# Mutating a nanobody against a Sulfobacillus DUF86 protein

The target, a DUF86 domain-containing protein from Sulfobacillus: MPKRDNVRTLTHIEEAVQRIKRWTERISHEEFLDDEIRQSAVIRQLEIIGEATGRLTVEFLRAYPNLPWNVMKSMRNLLIHGYDEVDIDMVWTTATTDIPQIHPPLQKLISEVRDG

The starting nanobody: EVQLVESGGGLVQPGGSLRLSCAASGFRFKNRAMSWVRQAPGKGLEWIGRISSKGKPNYNPSLKSLVTISRDNSKNTLYLQMNSLRAEDTATYYCARAEGLSIFAPRDSIESLKYWGQGTTVTVSS

Structure prediction before any mutation:
Amino acid sequence: MPKRDNVRTLTHIEEAVQRIKRWTERISHEEFLDDEIRQSAVIRQLEIIGEATGRLTVEFLRAYPNLPWNVMKSMRNLLIHGYDEVDIDMVWTTATTDIPQIHPPLQKLISEVRDG
Amino acid sequence: EVQLVESGGGLVQPGGSLRLSCAASGFRFKNRAMSWVRQAPGKGLEWIGRISSKGKPNYNPSLKSLVTISRDNSKNTLYLQMNSLRAEDTATYYCARAEGLSIFAPRDSIESLKYWGQGTTVTVSS
């Protein structure tokens, strides 16, 4: 069943989301800007989200329009090929505002697909 | 406290060149993109360009041939080099810093600029 591959992919996305939240929840914006190791770790998880989103089928993405699939899918290319234009300040806001906002609808989606 | 102080403005003849500086303090300059904006007398604000924390500029296409944005992170200073100046380049020039940009919401506009300097005036007159 093709939905089993999507569940595995969604689980990888959620694991990356959880890592980003964990790695940014106890630090300030200024601490993040000075922490190059943590910056690299968070950026890698954002790239993983983009890679994994790219593995979801077009049919699946159309069925669940409540997540910002297009921007999630594009993150890898933006971070690798346009990294000179993506400031660490933008990474911070993505990690601490946007990523937590996608977590609850992602959890709900995983539950619906697993149960269905 | 974020402070941005522009300098280097003045009177310049048509065809001349001028380099503006912006001294930054109160934040980690090396980690932030910075922008230049100008306002001609009686006109609205015009975005000139942005330079990433890593030094990659992005310009207003209509001004790209006239300006060069650079930065020196060791001096917390942003620069605007202007060449072949014309009377229509007469304006107050501001440096500014955006807030709240993200990969999900990457607005590259005047509306994102939250911190502004007081400006430095450039007059191009023969």
């Amino acid at each position: 069943m093709p939905k089993r591959d999507n569940v595995r992919t969604l689980t990888h996305i959620e694991e990356a989301v959880q890592r980003i939240k964990r790695w940014t929840e106890r630090i300030s914006h200024e601490e993040f800007l000075d922490d190059e190791i943590r910056q690299s770790a968070v950026i890698r998880q954002l790239e993983i989200i983009g890679e994994a989103t790219g593995r979801l089928t077009v049919e699946f993405l159309r069925a669940y329009p409540n997540l910002p699939w297009n921007v999630m899918k594009s993150m890898r290319n933006l971070l690798i090929h346009g990294y000179d234009e993506v400031d660490i300040d933008m990474v911070w806001t993505t990690a601490t505002t946007d990523i937590p906002q996608i977590h609850p609808p992602l959890q709900k989606l995983i539950s619906e697909v697993r149960d269905g | 406290e974020v402070q941005l102080v522009e300098s280097g403005g003045g009177l310049v003849q048509p065809g001349g060149s001028l380099r503006l500086s912006c001294a930054a303090s109160g934040f980690r300059f090396k980690n932030r993109a910075m922008s230049w904006v100008r306002q001609a007398p009686g006109k609205g604000l015009e975005w000139i360009g942005r330079i990433s924390s890593k030094g990659k500029p992005n310009y207003n296409p209509s001004l790209k041939s006239l300006v060069t944005i650079s930065r020196d992170n060791s001096k917390n200073t942003l620069y605007l080099q202007m060449n072949s100046l014309r009377a229509e380049d007469t304006a107050t020039y501001y440096c500014a810093r955006a807030e709240g940009l993200s990969i999900f919401a990457p607005r590259d506009s005047i509306e994102s600029l939250k911190y502004w300097g007081q400006g430095t005036t450039v007059t191009v007159s023969s």

The site is mostly helical. The binder's CDR3 lies on a hydrophobic patch around target M75 and T94, CDR2 meets the acidic stretch from target D84 to D87, and CDR1 reaches target E30, L33, D34 and D89.

All structures and binding outcomes here are computed predictions, not measurements. Numbering is sequential along each chain rather than by an antibody scheme, and mutated positions always belong to the binder.

## Mutant 1: S to I at position 102, F to Y at position 104

S102 rests on target T93 and T94 and hydrogen-bonds to D98, while F104 sits among target P68, V71, M72 and M75. This mutant is predicted to bind far less avidly than the starting design, which remains the running best. No reliable pose emerges. Crowding at 102 or a buried hydroxyl at 104 could be responsible.

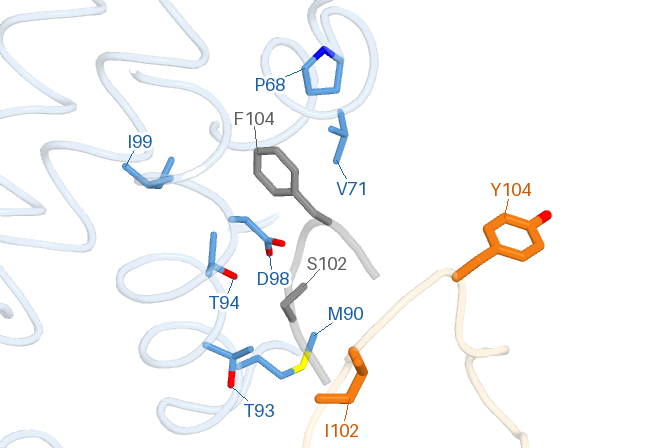
S to I at position 102 and F to Y at position 104 on the earlier pose, with old side chains gray, new ones orange and target residues, including V71, T94 and D98, blue. Here and below, any dashes link polar atoms that lie close in one sampled model; some don't hold up in repeat predictions, and the text doesn't count them.

## Mutant 2: S to T at position 53, F to S at position 104

S53 hydrogen-bonds to target D87, and F104 covers part of the hydrophobic patch. Once these mutations are introduced, the nanobody becomes a much weaker predicted binder and cannot be placed with confidence. Losing the aromatic ring is a plausible cause, though the threonine may contribute.

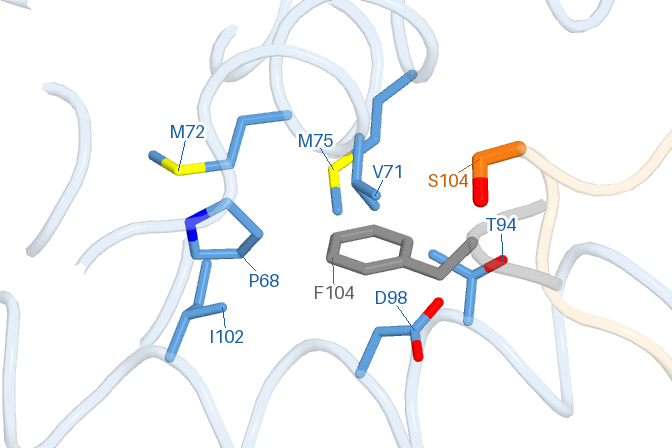
F to S at position 104, with target P68, V71, M72 and M75.

## Mutant 3: A to N at position 33, S to H at position 52

A33 only grazes target D87, and S52 hydrogen-bonds to the backbone of target D84. Built from the running best, this mutant is modelled as the weaker binder.

N33 hydrogen-bonds to target D87, and H52 to the backbone of target V86. But the pose shifts: although CDR1 gains polar contacts, S102 loses its packing against target T93 and T94, and I103 leaves target V86. The new bonds may not repay that loosening of CDR3.

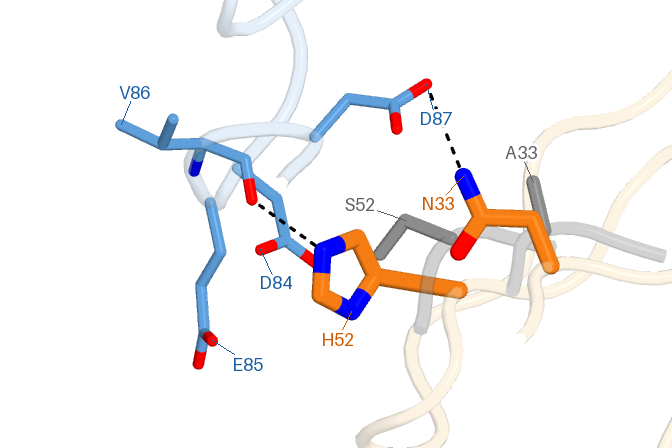
A to N at position 33 and S to H at position 52, with target D84 through D87.

## Mutant 4: K to N at position 56, S to F at position 102

K56 forms a salt bridge with target E85, and S102 bonds to target D98. In the prediction, this pair appears to compromise binding severely. There is no dependable pose to inspect, but the lost charge and a ring in a serine's space are both suspects.

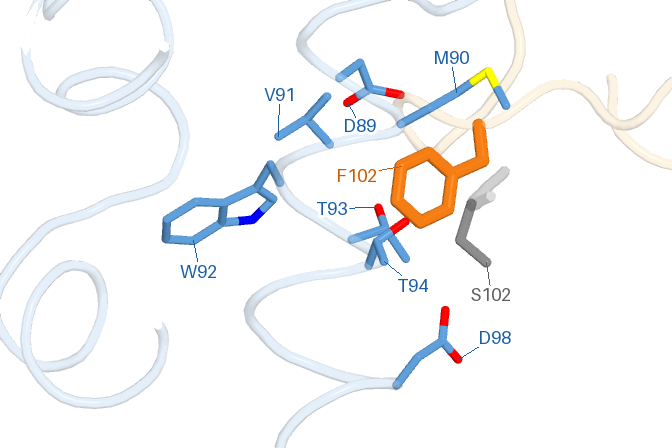
S to F at position 102, overlaid on the earlier pose beside target T93, T94 and D98.

## Mutant 5: R to A at position 32, S to N at position 53

R32 pairs with target D89, and S53 with target D87. The mutant is expected to bind far less avidly than the running best. Its placement is uncertain, perhaps because the partners of neighboring target aspartates change together.

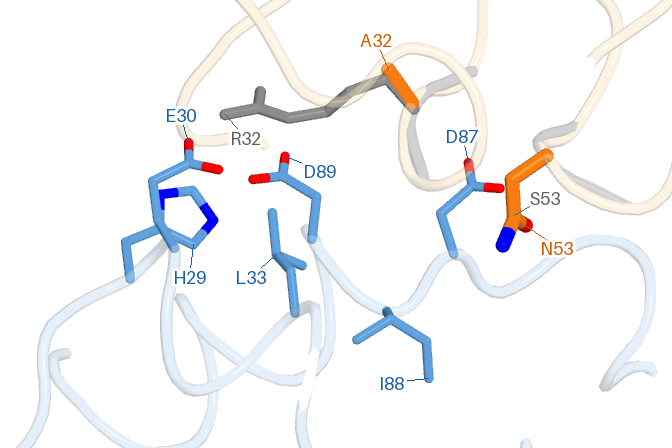
R to A at position 32 and S to N at position 53 on the earlier pose, with target L33, D87 and D89.

## Mutant 6: S to Y at position 53, I to R at position 103

S53 bonds to target D87, while I103 nestles against target M75, L79, V86 and T94. With these mutations, predicted binding becomes much weaker, and no convincing complex forms. A charge would probably be costly in that nonpolar pocket, and tyrosine may be too large at 53.

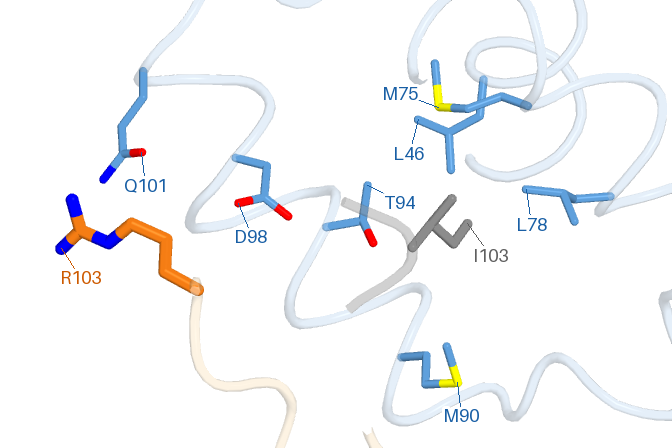
I to R at position 103, overlaid on the earlier pose among target M75, L78, M90 and T94.

## Mutant 7: N to H at position 31, L to G at position 101

N31 leans on target L33, and L101 hydrogen-bonds through its backbone to target T93. The mutant is computed to be neither stronger nor weaker, so the starting design stays. H31 keeps the contact with target L33, G101 only skims the surface, and I103 picks up target L78. The leucine side chain at 101 seems to contribute little.

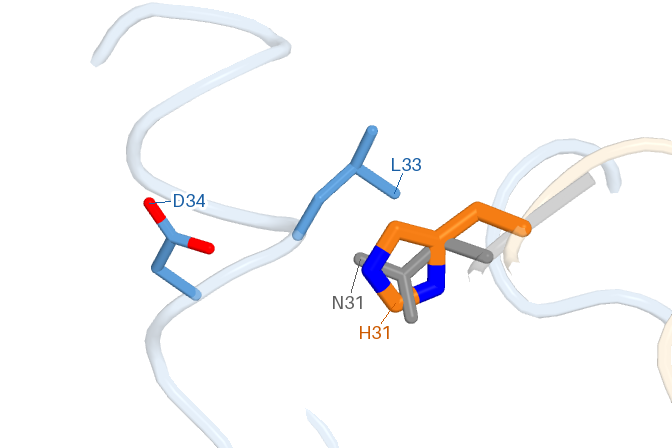
N to H at position 31, with target L33 and D34.

## Mutant 8: R to Y at position 32, I to L at position 103

R32 makes its salt bridge to target D89, and I103 occupies the pocket, its backbone bonded to target T94. This pair appears to boost predicted binding, and the mutant becomes the running best.

Y32 still lies against target D89, so that salt bridge is dispensable here. L103 keeps the isoleucine's contacts and adds target L78. Leucine's branching may fit the pocket better, but the credit cannot be divided between the mutations.

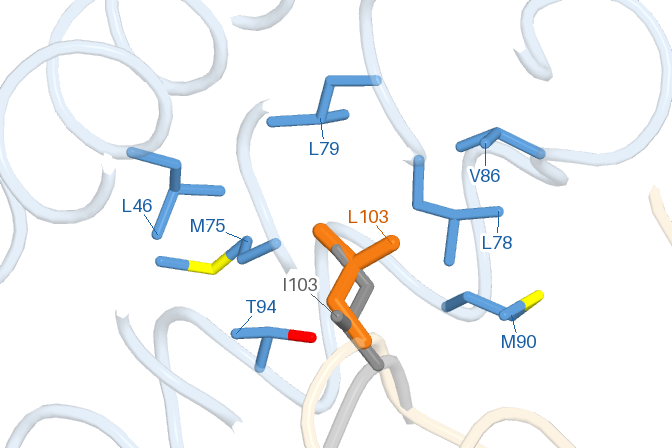
I to L at position 103, with target M75, L78, L79, V86 and T94.

## Mutant 9: N to K at position 31, S to Q at position 52

N31 touches target L33, and S52 meets target D84 and E85. The mutant is expected to bind about as well as the running best and is not kept. K31 adds a hydrogen bond to the backbone of target L33, and Q52 to that of target E85. Losses nearby may cancel these gains: R28 no longer packs against target E30, and K54 gives up contacts with target Y83 and D84.

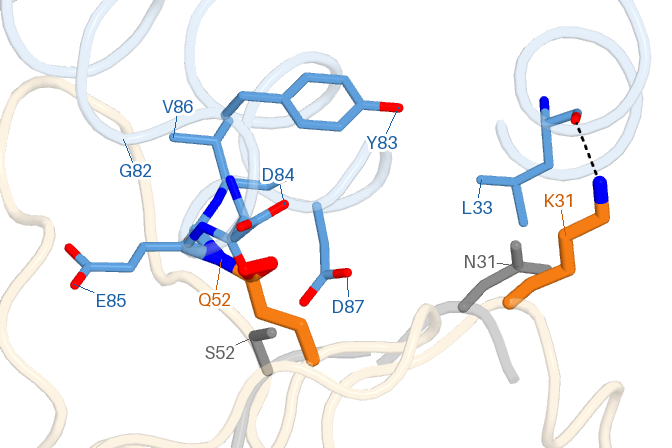
N to K at position 31 and S to Q at position 52, with target L33, D84, E85 and D87.

## Mutant 10: Y to I at position 32, L to D at position 103

Y32 rests on target D89, and L103 fills the pocket. Once both are replaced, the nanobody becomes a far weaker binder in the prediction, with no trustworthy pose. Burying a carboxylate among methionine and leucines is the likeliest penalty, though the lost ring at 32 may matter too.

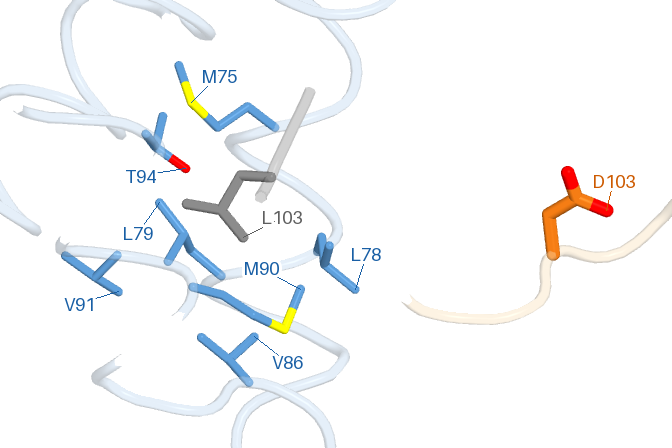
L to D at position 103 on the earlier pose, with target M75, L78, L79 and V86.

## Mutant 11: N to K at position 31, L to V at position 101

N31 sits on target L33, while L101 now only brushes target M90 and T93. This mutant is modelled as the stronger binder, and both mutations are carried forward.

K31 again bonds to the backbone of target L33, and V101 settles against target M90. The same lysine brought no net gain in mutant 9, which points toward the valine, although the glutamine there could have masked a benefit.

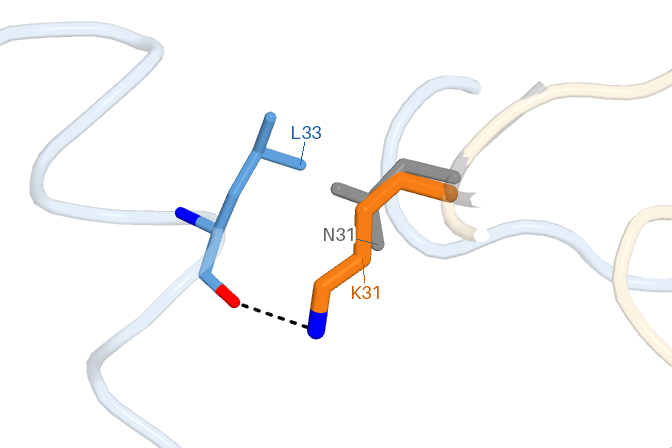
N to K at position 31, with target L33.

## Mutant 12: K to S at position 56, S to Y at position 102

K56 bridges to target E85, and S102 hydrogen-bonds to target D98. These mutations appear to compromise predicted binding badly. Both interactions disappear, and neither Y102 nor F104 packs against target T94. Each larger residue tried at 102 has fared poorly, suggesting limited room, though each came with a second mutation.

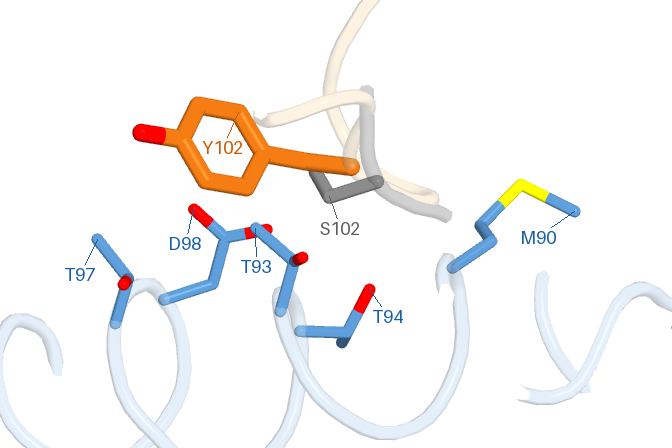
S to Y at position 102, with target T93, T94 and D98.

## Mutant 13: S to V at position 52, V to T at position 101

S52 bonds to the backbone of target D84, and V101 contacts target M90. The mutant is predicted to bind less avidly than the running best. V52 loses the hydrogen bond, neighboring S53 loses its bonds to target D87, and T101 makes only glancing contact. Either the disturbed CDR2 network or the poorer packing could explain the drop.

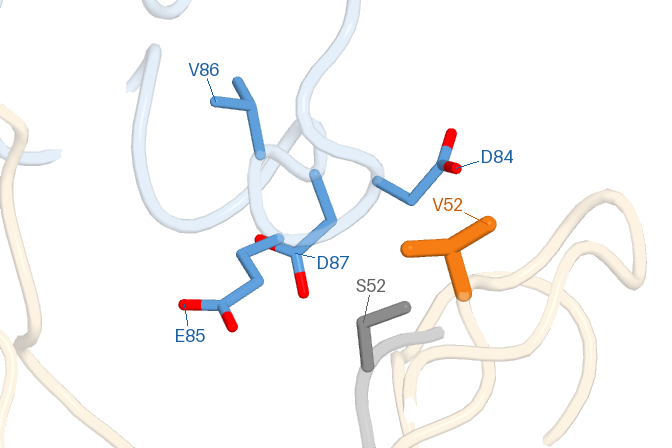
S to V at position 52, with target D84 through D87.

## Mutant 14: S to Y at position 52, L to S at position 103

S52 lies along target D84 and E85, and L103 against target M75, L78 and L79. With these changes, computed binding becomes far weaker. S103 hydrogen-bonds to target T94 but no longer reaches M75, L79 or V86. Y52 lies on target E85 and D87, and S53 again loses its bonds. A new hydrogen bond probably cannot offset an underfilled pocket and a disrupted CDR2.

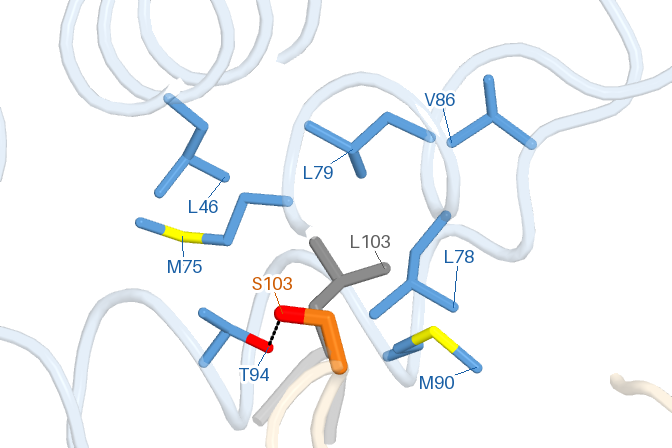
L to S at position 103, with target M75, L78, M90 and T94.

## Mutant 15: K to G at position 54, K to G at position 56

K54 hydrogen-bonds to the backbone of target Y83 and V86, and K56 pairs with target E85. The double glycine is predicted to be the weaker binder. G54 makes no lasting contact, while G56 manages a main-chain hydrogen bond with target D84. Removing positive charge beside an acidic surface is the likely cost, perhaps along with added flexibility.

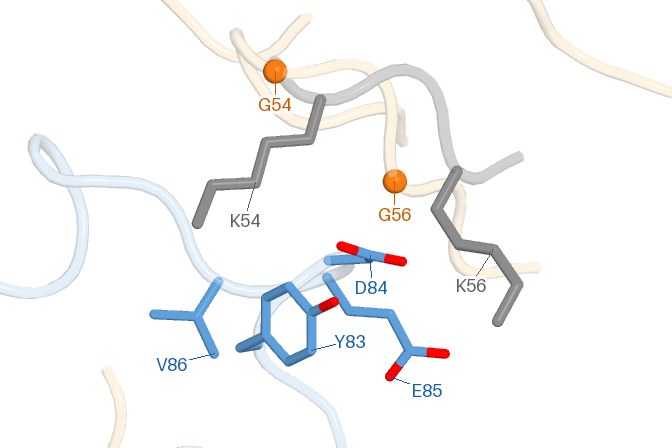
K to G at positions 54 and 56, with target Y83 through V86.

## Mutant 16: A to R at position 33, I to L at position 110

A33 scarcely reaches target D87, and I110 has no consistent contact with the target. The pair appears to boost predicted binding and is kept.

R33 forms a salt bridge with target D87, bonds to the backbone of target E85 and lies against target M90. Elsewhere, K56 gains a salt bridge to target D84, L103 reaches target V91, and P106 meets target L78. L110 still makes no stable contact, so arginine is the likelier contributor, though it is not tested alone.

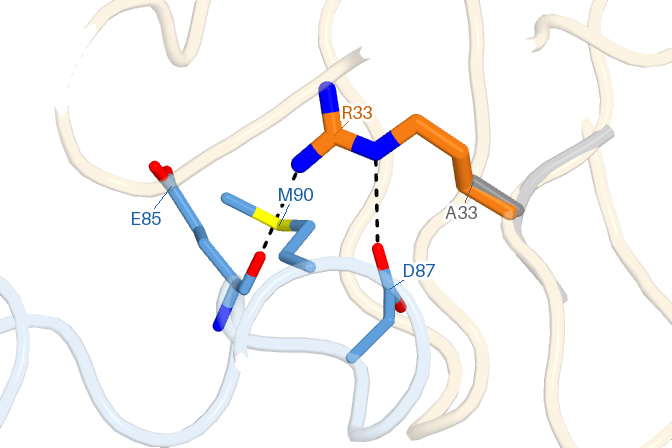
A to R at position 33, with target E85, D87 and M90.

## The final design and what the target wants

Mutant 16 is the overall best, with a confidently modelled interface and far better predicted binding than the start. It carries K31, Y32, R33, V101, L103 and L110.

Its sequence: EVQLVESGGGLVQPGGSLRLSCAASGFRFKKYRMSWVRQAPGKGLEWIGRISSKGKPNYNPSLKSLVTISRDNSKNTLYLQMNSLRAEDTATYYCARAEGVSLFAPRDSLESLKYWGQGTTVTVSS

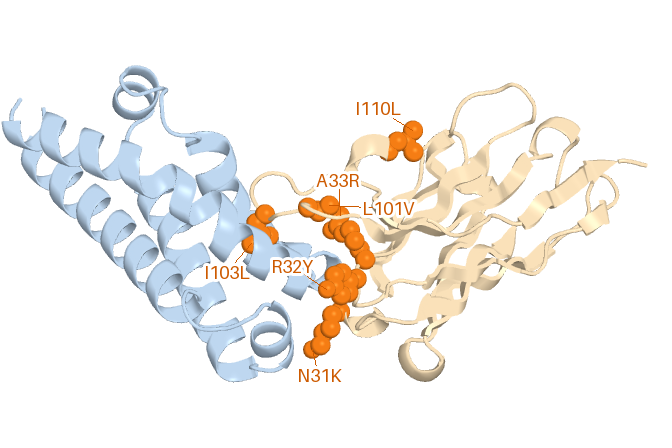
The final complex, with the target pale blue, the binder pale orange and side chains that differ from the start as orange spheres.

The predictions favor a hydrophobic CDR3 anchor: leucine at 103 against target M75, L78 and L79, phenylalanine at 104 against target V71 and M72, and valine at 101 on target M90. Between them, a small serine at 102 bonds to target D98.

Along the acidic stretch of target D84, E85 and D87, they favor positive residues at 33, 54 and 56 and hydrogen-bonding serines at 52 and 53, with glutamine apparently tolerated at 52. At the edge, binder R28 pairs with target E30 and D34, Y32 covers target H29, L33 and D89, and position 31 accepts several polar side chains.

Since every mutation comes paired, single-position lessons remain inferences. Still, the predictions argue against charged or polar residues at 103, bulk at 102, replacing F104 or S53, ringed or beta-branched residues at 52, and stripping the CDR2 lysines.